# Recognition of a bacterial helix-turn-helix protein by a nanobody

The site on this bacterial helix-turn-helix domain-containing protein posed a problem of mixed chemistry. Nonpolar helical surface lay beside a short, partly polar loop, with basic side chains around the edges. A binder had to cover the hydrocarbon while supplying partners for any polar groups it shielded from water. All structures and outcomes described here came from a structural model and remain unverified predictions.

Target sequence: MAHQETGAERLLTEAEVADRLSVKRQTLQAWRARGHGPGFIKVGAAVRYSSAAVAAWLATRTVTPRVGRGGVAL

Starting nanobody: QVQLVESGGGLVQAGGSLRLSCGASGTSSVPPNMGWYRQASGKQRELVASIFINGITDYADSVKGRFTISRDNAKNTVYLQMNSLKPEDTAVYYCKAIELEGLDLSSYWGQGTQVTVSS

Structure prediction before any mutation:
């Protein structure tokens, strides 16, 4: 049951996202500076992330293996 | 459900090495990220190292150059090679795996393995 829709959504802090993704906060900061990482918004000076943006970004990080070139095998 | 099984902890002299392993079973797909955290007595659990399915890694500053994380995606196993160990590396080390099903991000933890570095 995927009921983590916008109705229950809250924005995540940088610390929460770092914890969820098992990266340092500094890594998130570097990603943002280079235009990488999960989508974020600014609320004043604070950076916030939606859980949906984090999940979507992580999904793009799931590489489909390219095994056995010659017409591909997965 | 997902189970994580750690091994390789123990007692070692400062300057020594240990290699931790963590195998994941019951996963629906290869975990996008696996990693290691540690918790010393009386302290908060902290990230040690993590590795994404595509090989990108992240390390705590305190372990860079001494610890190396790697993974075997075919076996859903992550390894932590710990060299030049120091007494301050003494902690319970926990394996963590992240799983993504649709838009649901879940975390799974191992039971922990003790690493004790004597001076």
């Amino acid at each position: 049951m995927a009921h983590q829709e916008t109705g229950a959504e809250r924005l995540l802090t940088e610390a929460e996202v770092a914890d969820r993704l098992s990266v340092k906060r500094q890594t998130l900061q570097a990603w943002r500076a280079r235009g990488h990482g999960p989508g974020f918004i600014k609320v004043g000076a604070a950076v916030r992330y939606s859980s949906a943006a984090v999940a979507a970004w992580l999904a793009t990080r799931t590489v489909t293996p390219r095994v056995g070139r010659g017409g591909v095998a997965l | 459900q997902v189970q994580l099984v750690e091994s390789g902890g123990g007692l070692v002299q400062a300057g020594g090495s240990l290699r931790l392993s963590c195998g994941a079973s019951g996963t629906s797909s290869v975990p996008p990220n696996m990693g290691w955290y540690r918790q010393a007595s009386g302290k908060q659990r902290e990230l040690v190292a993590s590795i994404f399915i595509n090989g990108i890694t992240d390390y705590a500053d305190s372990v860079k150059g001494r610890f190396t994380i790697s993974r075997d995606n075919a076996k859903n196993t992550v390894y932590l090679q710990m060299n030049s160990l120091k007494p301050e590396d003494t902690a319970v080390y926990y394996c963590k795996a992240i799983e993504l099903e649709g838009l649901d991000l879940s975390s799974y933890w191992g039971q922990g393995t003790q690493v004790t570095v004597s001076s």

Residues are numbered sequentially along each chain, without an antibody numbering scheme. Replacements always refer to the nanobody, and each step was compared with the working design, the best found up to that point.

1. D58Y ranked far worse, and the starting nanobody remained the working design. Its Asp58, in CDR2, had rested against target Val23, Lys24 and Thr27, forming a salt bridge with Lys24 and hydrogen bonds to the Lys24 backbone and to Thr27. The variant could not be placed reliably on the target. Tyrosine lacks the charge and compact shape of aspartate, and probably could not sustain this polar network.

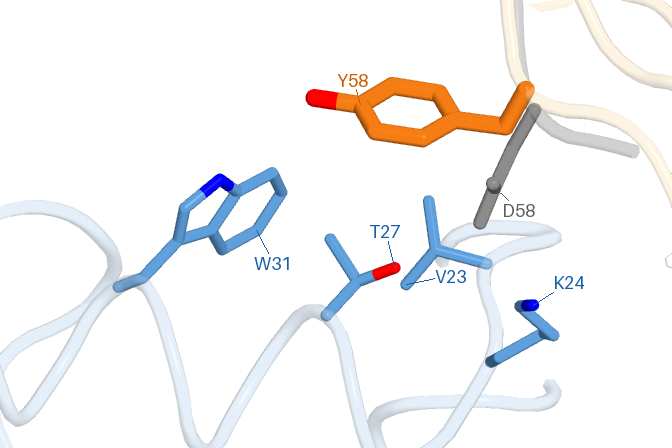
D58Y beside target Val23, Lys24, Thr27 and Trp31, with the old side chain in gray, the new one in orange and target residues in blue. Throughout, dashed lines are the polar contacts of just the one model drawn; the text counts only contacts that most of the models share.

2. With F52L/L100Y, the design ranked far worse. Phe52 in CDR2 had lain against target Val23, Trp31, Trp57 and Leu58, while Leu100 in CDR3 covered target Ala55, Leu58 and Ala59. No dependable binding geometry emerged. Shrinking the former and enlarging the latter could each have spoiled a close nonpolar fit, but their effects were not separated.

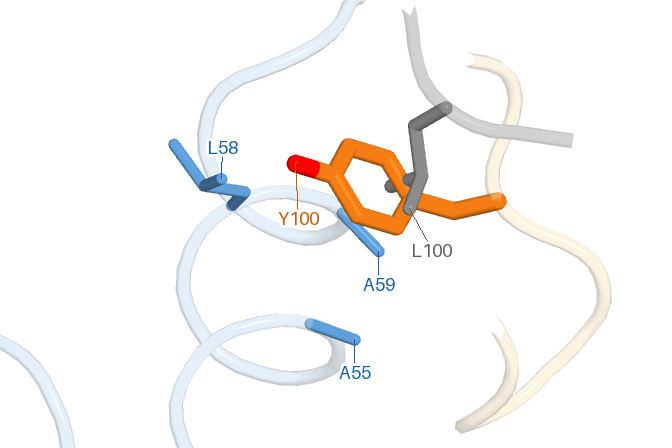
L100Y near target Ala55, Leu58 and Ala59.

3. D58H also ranked far worse, leaving the arrangement of the complex uncertain. Histidine can form hydrogen bonds but offers no negative charge to target Lys24. Together with step 1, this suggested that polarity alone could not substitute for the small carboxylate.

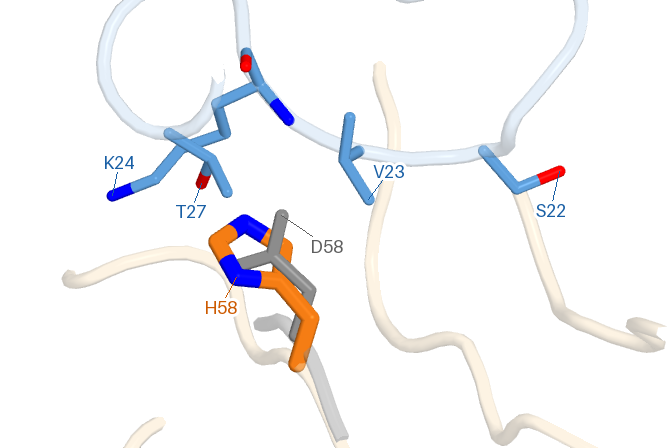
D58H beside target Ser22, Val23, Lys24 and Thr27.

4. The CDR3 pair L103F/L105Y produced a far worse ranking. Leu103 had contacted target Ala55, and Leu105 had contacted target Arg20 and Leu58. The model found no convincing placement for the variant. Rigid rings may have fitted this helical surface less readily than leucines, although either replacement could have been responsible.

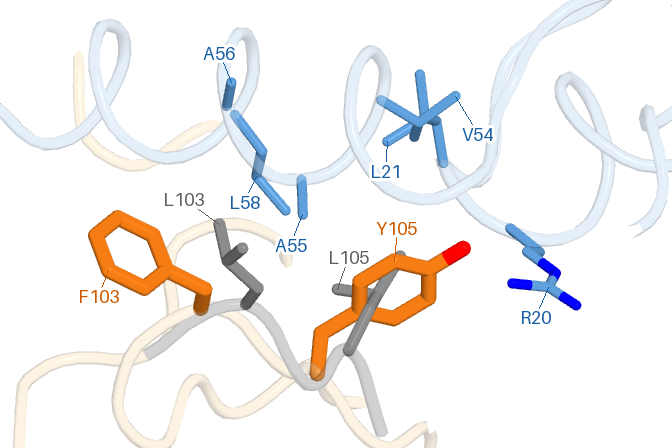
L103F/L105Y, overlaid on the working design's pose, near target Arg20, Leu21, Val54, Ala55 and Leu58.

5. S50F/L105F ranked far worse as well, with no trustworthy structure of the complex. Ser50 in CDR2 had sat against target Ser22 and hydrogen-bonded to its backbone. Phenylalanine removed the hydroxyl and added bulk at that close contact, a plausible cost, though the simultaneous change to nanobody Leu105 prevented a firm assignment.

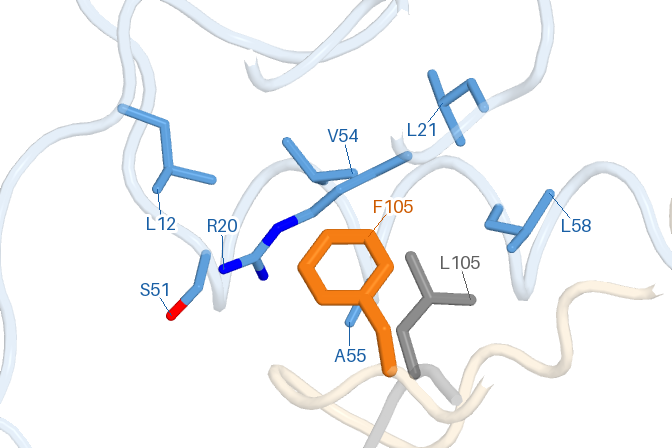
L105F, overlaid on the working design's pose, near target Arg20, Leu21, Val54, Ala55 and Leu58.

6. I98F/L105M left the design ranking far worse. In CDR3, Ile98 had leaned on target Leu21, and Leu105 on target Arg20 and Leu58. Both replacements preserved nonpolar character, yet the variant's position on the target was unresolved. Side-chain shape therefore seemed to matter at one or both positions.

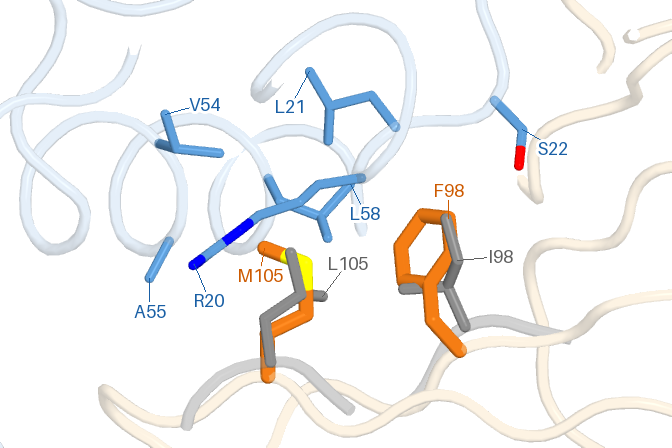
I98F/L105M, overlaid on the working design's pose, near target Arg20, Leu21, Ser22 and Leu58.

7. N54R ranked better and became the working design. Asn54 in CDR2 had only grazed target Arg61. The longer Arg54 lay against that residue and reached the backbone of target Val63 with a hydrogen bond. This brought positive charges together, but arginines can stack where water screens their repulsion, and the added contacts apparently outweighed the cost.

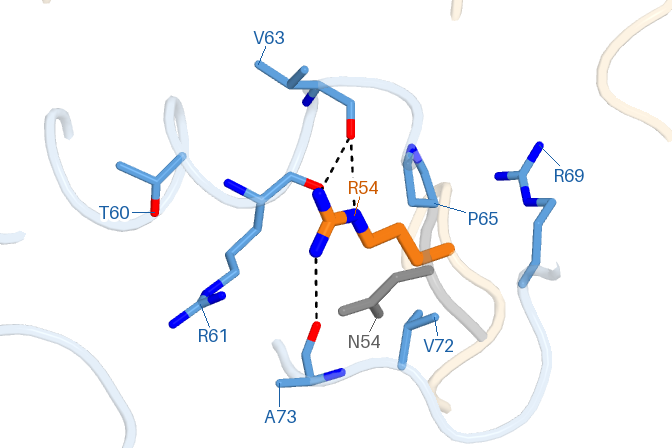
N54R near target Thr60, Arg61, Val63 and Pro65.

8. A far worse ranking followed F52Y/L103Y, and the variant had no well-defined pose. Tyrosine at nanobody position 52 added a hydroxyl to a ring surrounded by nonpolar target side chains, where it may have lacked room or a partner. The ring replacing Leu103, next to target Ala55, could also have contributed.

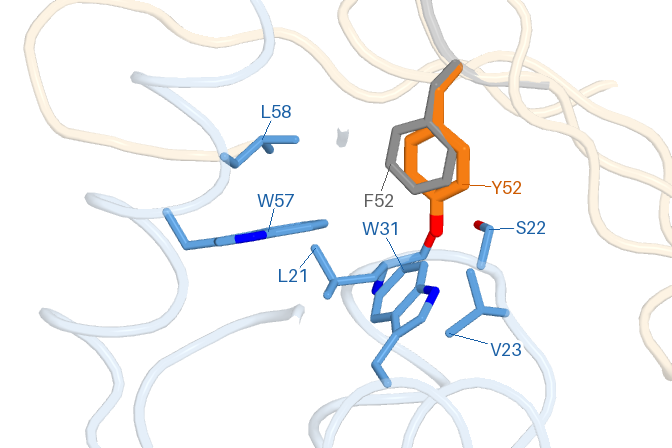
F52Y, overlaid on the working design's pose, among target Val23, Trp31, Trp57 and Leu58.

9. N33I/E101R ranked better, and both replacements were carried forward. Asn33 in CDR1 had made only glancing contact with target Leu21 and Ser22, whereas Ile33 settled against target Leu21 and Leu58. Meanwhile, nanobody Ile98 lost its packing against Leu21. Position 101 in CDR3 made no lasting contact as either glutamate or arginine. Better coverage of the target leucines was a plausible explanation, but an effect of the charge reversal could not be excluded.

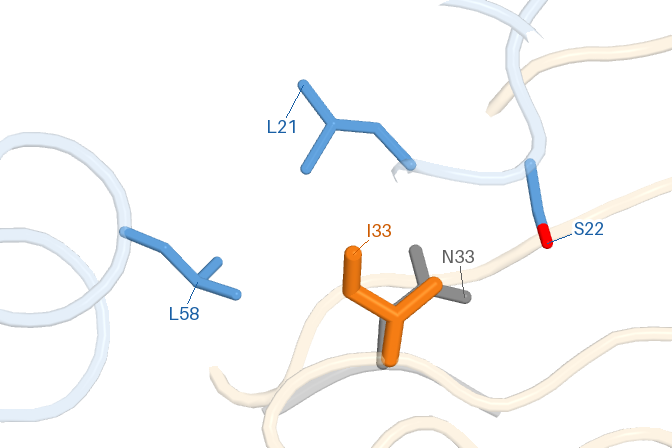
N33I beside target Leu21, Ser22 and Leu58.

10. D58Y, now made in the updated working design, ranked worse. This time the complex could be interpreted: Tyr58 lay against target Val23, Thr27 and Trp31, but the salt bridge and hydrogen bonds of aspartate were gone. Neighboring nanobody Tyr59 also lost its backbone hydrogen bond to target Lys24. The new aromatic contact apparently did not repay the loss of these polar interactions.

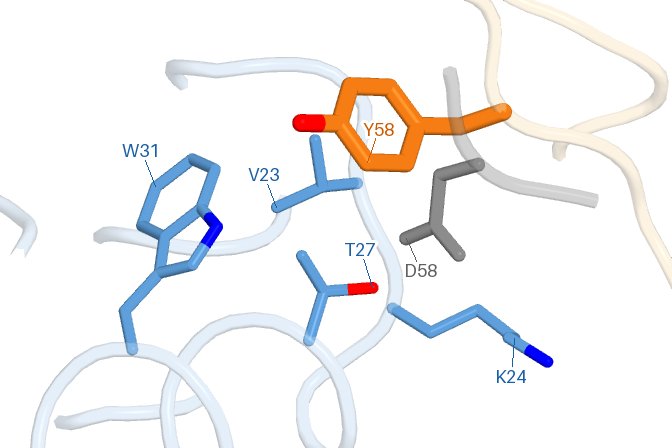
D58Y near target Val23, Lys24, Thr27 and Trp31.

11. With I56E/I98T the design ranked better, and this variant became the working design. Ile56 in CDR2 had no persistent contact, while Glu56 formed a salt bridge with target Arg61. Position 98 merely brushed target Arg20 and Ser22 before and after replacement, and nanobody Arg54 gave up its hydrogen bond to target Val63. The new carboxylate may have helped by offsetting the neighboring positive charges, although it was not tested apart from Thr98.

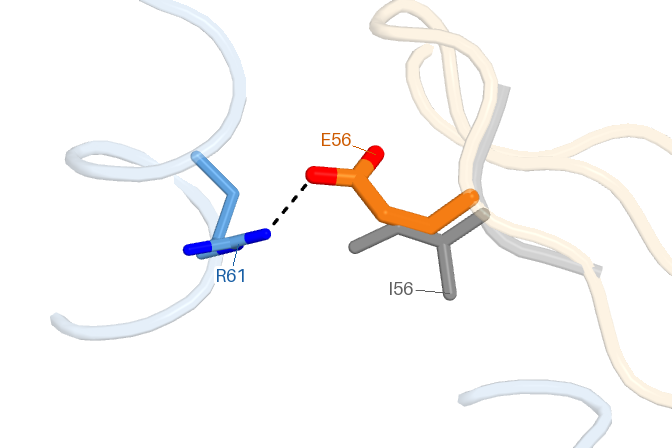
I56E beside target Arg61.

12. I33L/L105F ranked far worse. Leu33 kept contact with target Leu21 but exchanged target Leu58 for Ser22. Phe105 likewise left Leu58, which Leu105 had by then been covering along with Ala55, and lay against target Arg20, Val54 and Ala55. Nanobody Leu103 lost its contact with Ala55, while framework Tyr37 gained a hydrogen bond to the backbone of target Asp19. Reduced coverage of target Leu58 was a likely cost, and both replaced positions shared in it.

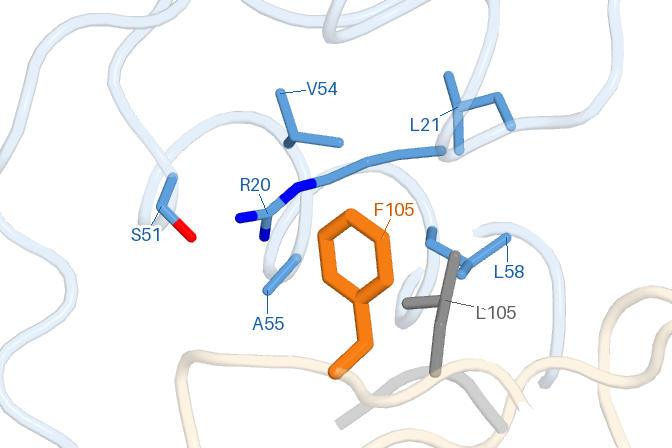
L105F near target Arg20, Val54, Ala55 and Leu58.

13. The CDR2 pair I53R/R54Y gave a worse ranking. Arg53 retained the contact that isoleucine had made with target Thr62, while Tyr54 lay against target Val63 instead of Arg61. Removing the close approach of like charges at position 54 thus brought no net benefit in this pair. Lost packing against Arg61, or the charge added at position 53, might have accounted for the decline.

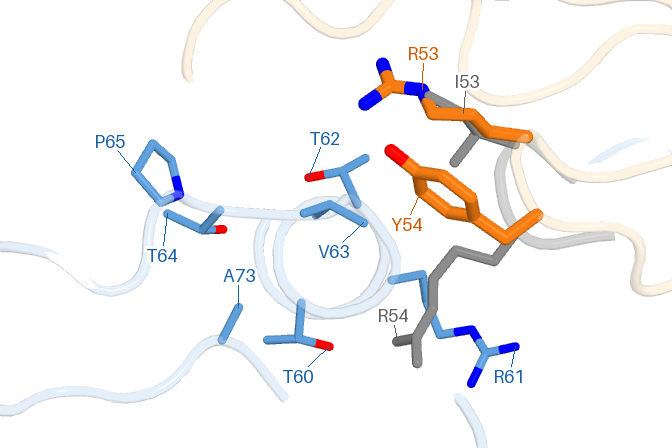
I53R/R54Y near target Arg61, Thr62 and Val63.

14. F52Y/K96V ranked far worse and yielded no reliable complex. Lys96 in CDR3 had hydrogen-bonded to target Ser22 and to the backbone of target Asp19, which a valine side chain cannot do. Tyr52 again put a hydroxyl into the position that faced target Val23, Trp57 and Leu58. Either change could have been disruptive.

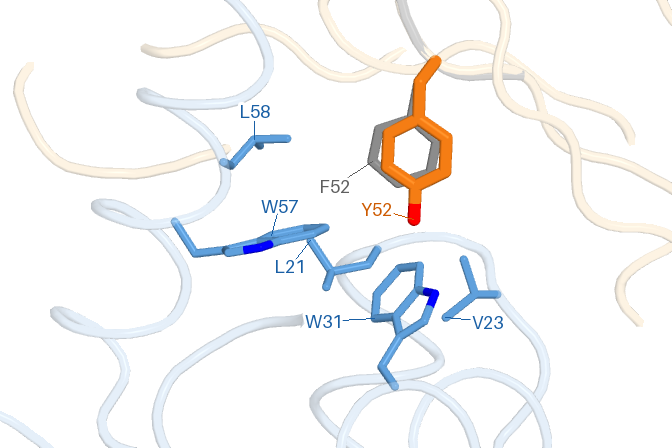
F52Y, overlaid on the working design's pose, among target Leu21, Val23, Trp31, Trp57 and Leu58.

15. After P32K/T98I, the design ranked worse. Pro32 in CDR1 had touched target Leu58 and Thr62, but Lys32 kept only Leu58. Restoring Ile98 recovered packing against target Leu21, without a net gain for the pair. Replacing a rigid proline with a flexible, charged residue beside nonpolar surface was a plausible source of the loss.

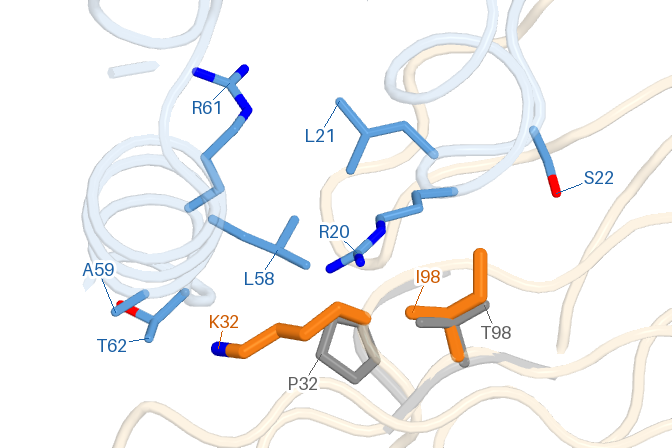
P32K/T98I near target Arg20, Leu21, Ser22, Leu58 and Thr62.

16. S29I/L103T ranked about the same and was not carried forward. Position 29 in CDR1 stayed clear of the target with either side chain. Thr103 only skimmed target Ser51 and Ala55, where leucine had rested firmly on Ala55. That contact appeared dispensable, unless Ile29 compensated in a way the contacts did not reveal.

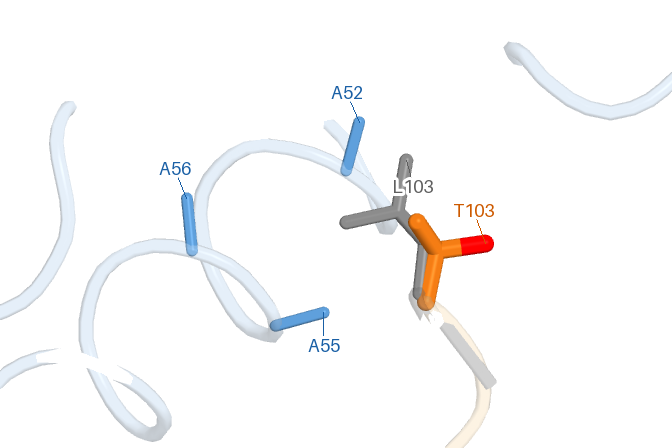
L103T near target Ala52, Ala55 and Ala56.

The best design overall was the one reached in step 11, carrying N33I/N54R/I56E/I98T/E101R. It ranked far better than the starting nanobody, and its interface was predicted with confidence.

Final nanobody: QVQLVESGGGLVQAGGSLRLSCGASGTSSVPPIMGWYRQASGKQRELVASIFIRGETDYADSVKGRFTISRDNAKNTVYLQMNSLKPEDTAVYYCKATELRGLDLSSYWGQGTQVTVSS

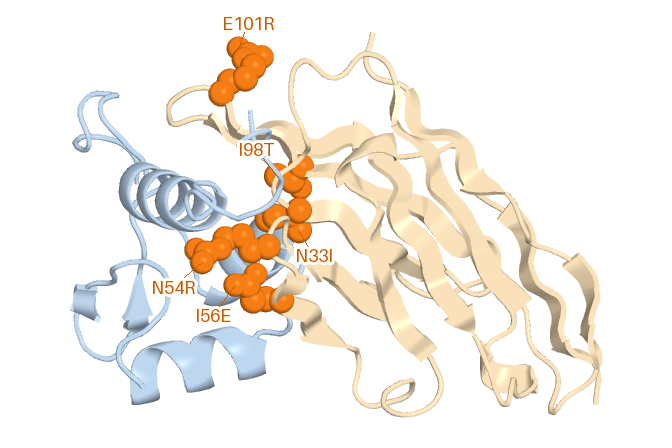
The final complex, with the target in pale blue, the nanobody in pale orange and side chains that differ from the start as orange spheres.

For this target, the predictions favored close nonpolar coverage of Leu58 and its neighbors, supplied by nanobody Pro32, Ile33, Phe52, Leu100 and Leu105. The target loop was best served by polar partners. Nanobody Asp58, supported by Asp61 and the Tyr59 backbone, engaged target Lys24, while nanobody Tyr37, Ser50 and Lys96 hydrogen-bonded to target Ser22. At the edge of the site, the predictions favored the long Arg54 and acidic Glu56 of the nanobody against target Arg61.

The clearest change to avoid was replacing nanobody Asp58 with an uncharged ring. Variants that altered Phe52 or Leu105, put rings at positions 100 or 103, or removed the hydrogen-bonding groups at 50 or 96 also ranked far worse, though always as paired replacements. Overall, the predictions favored preserving the central fit and adding contacts from positions that had scarcely reached the target.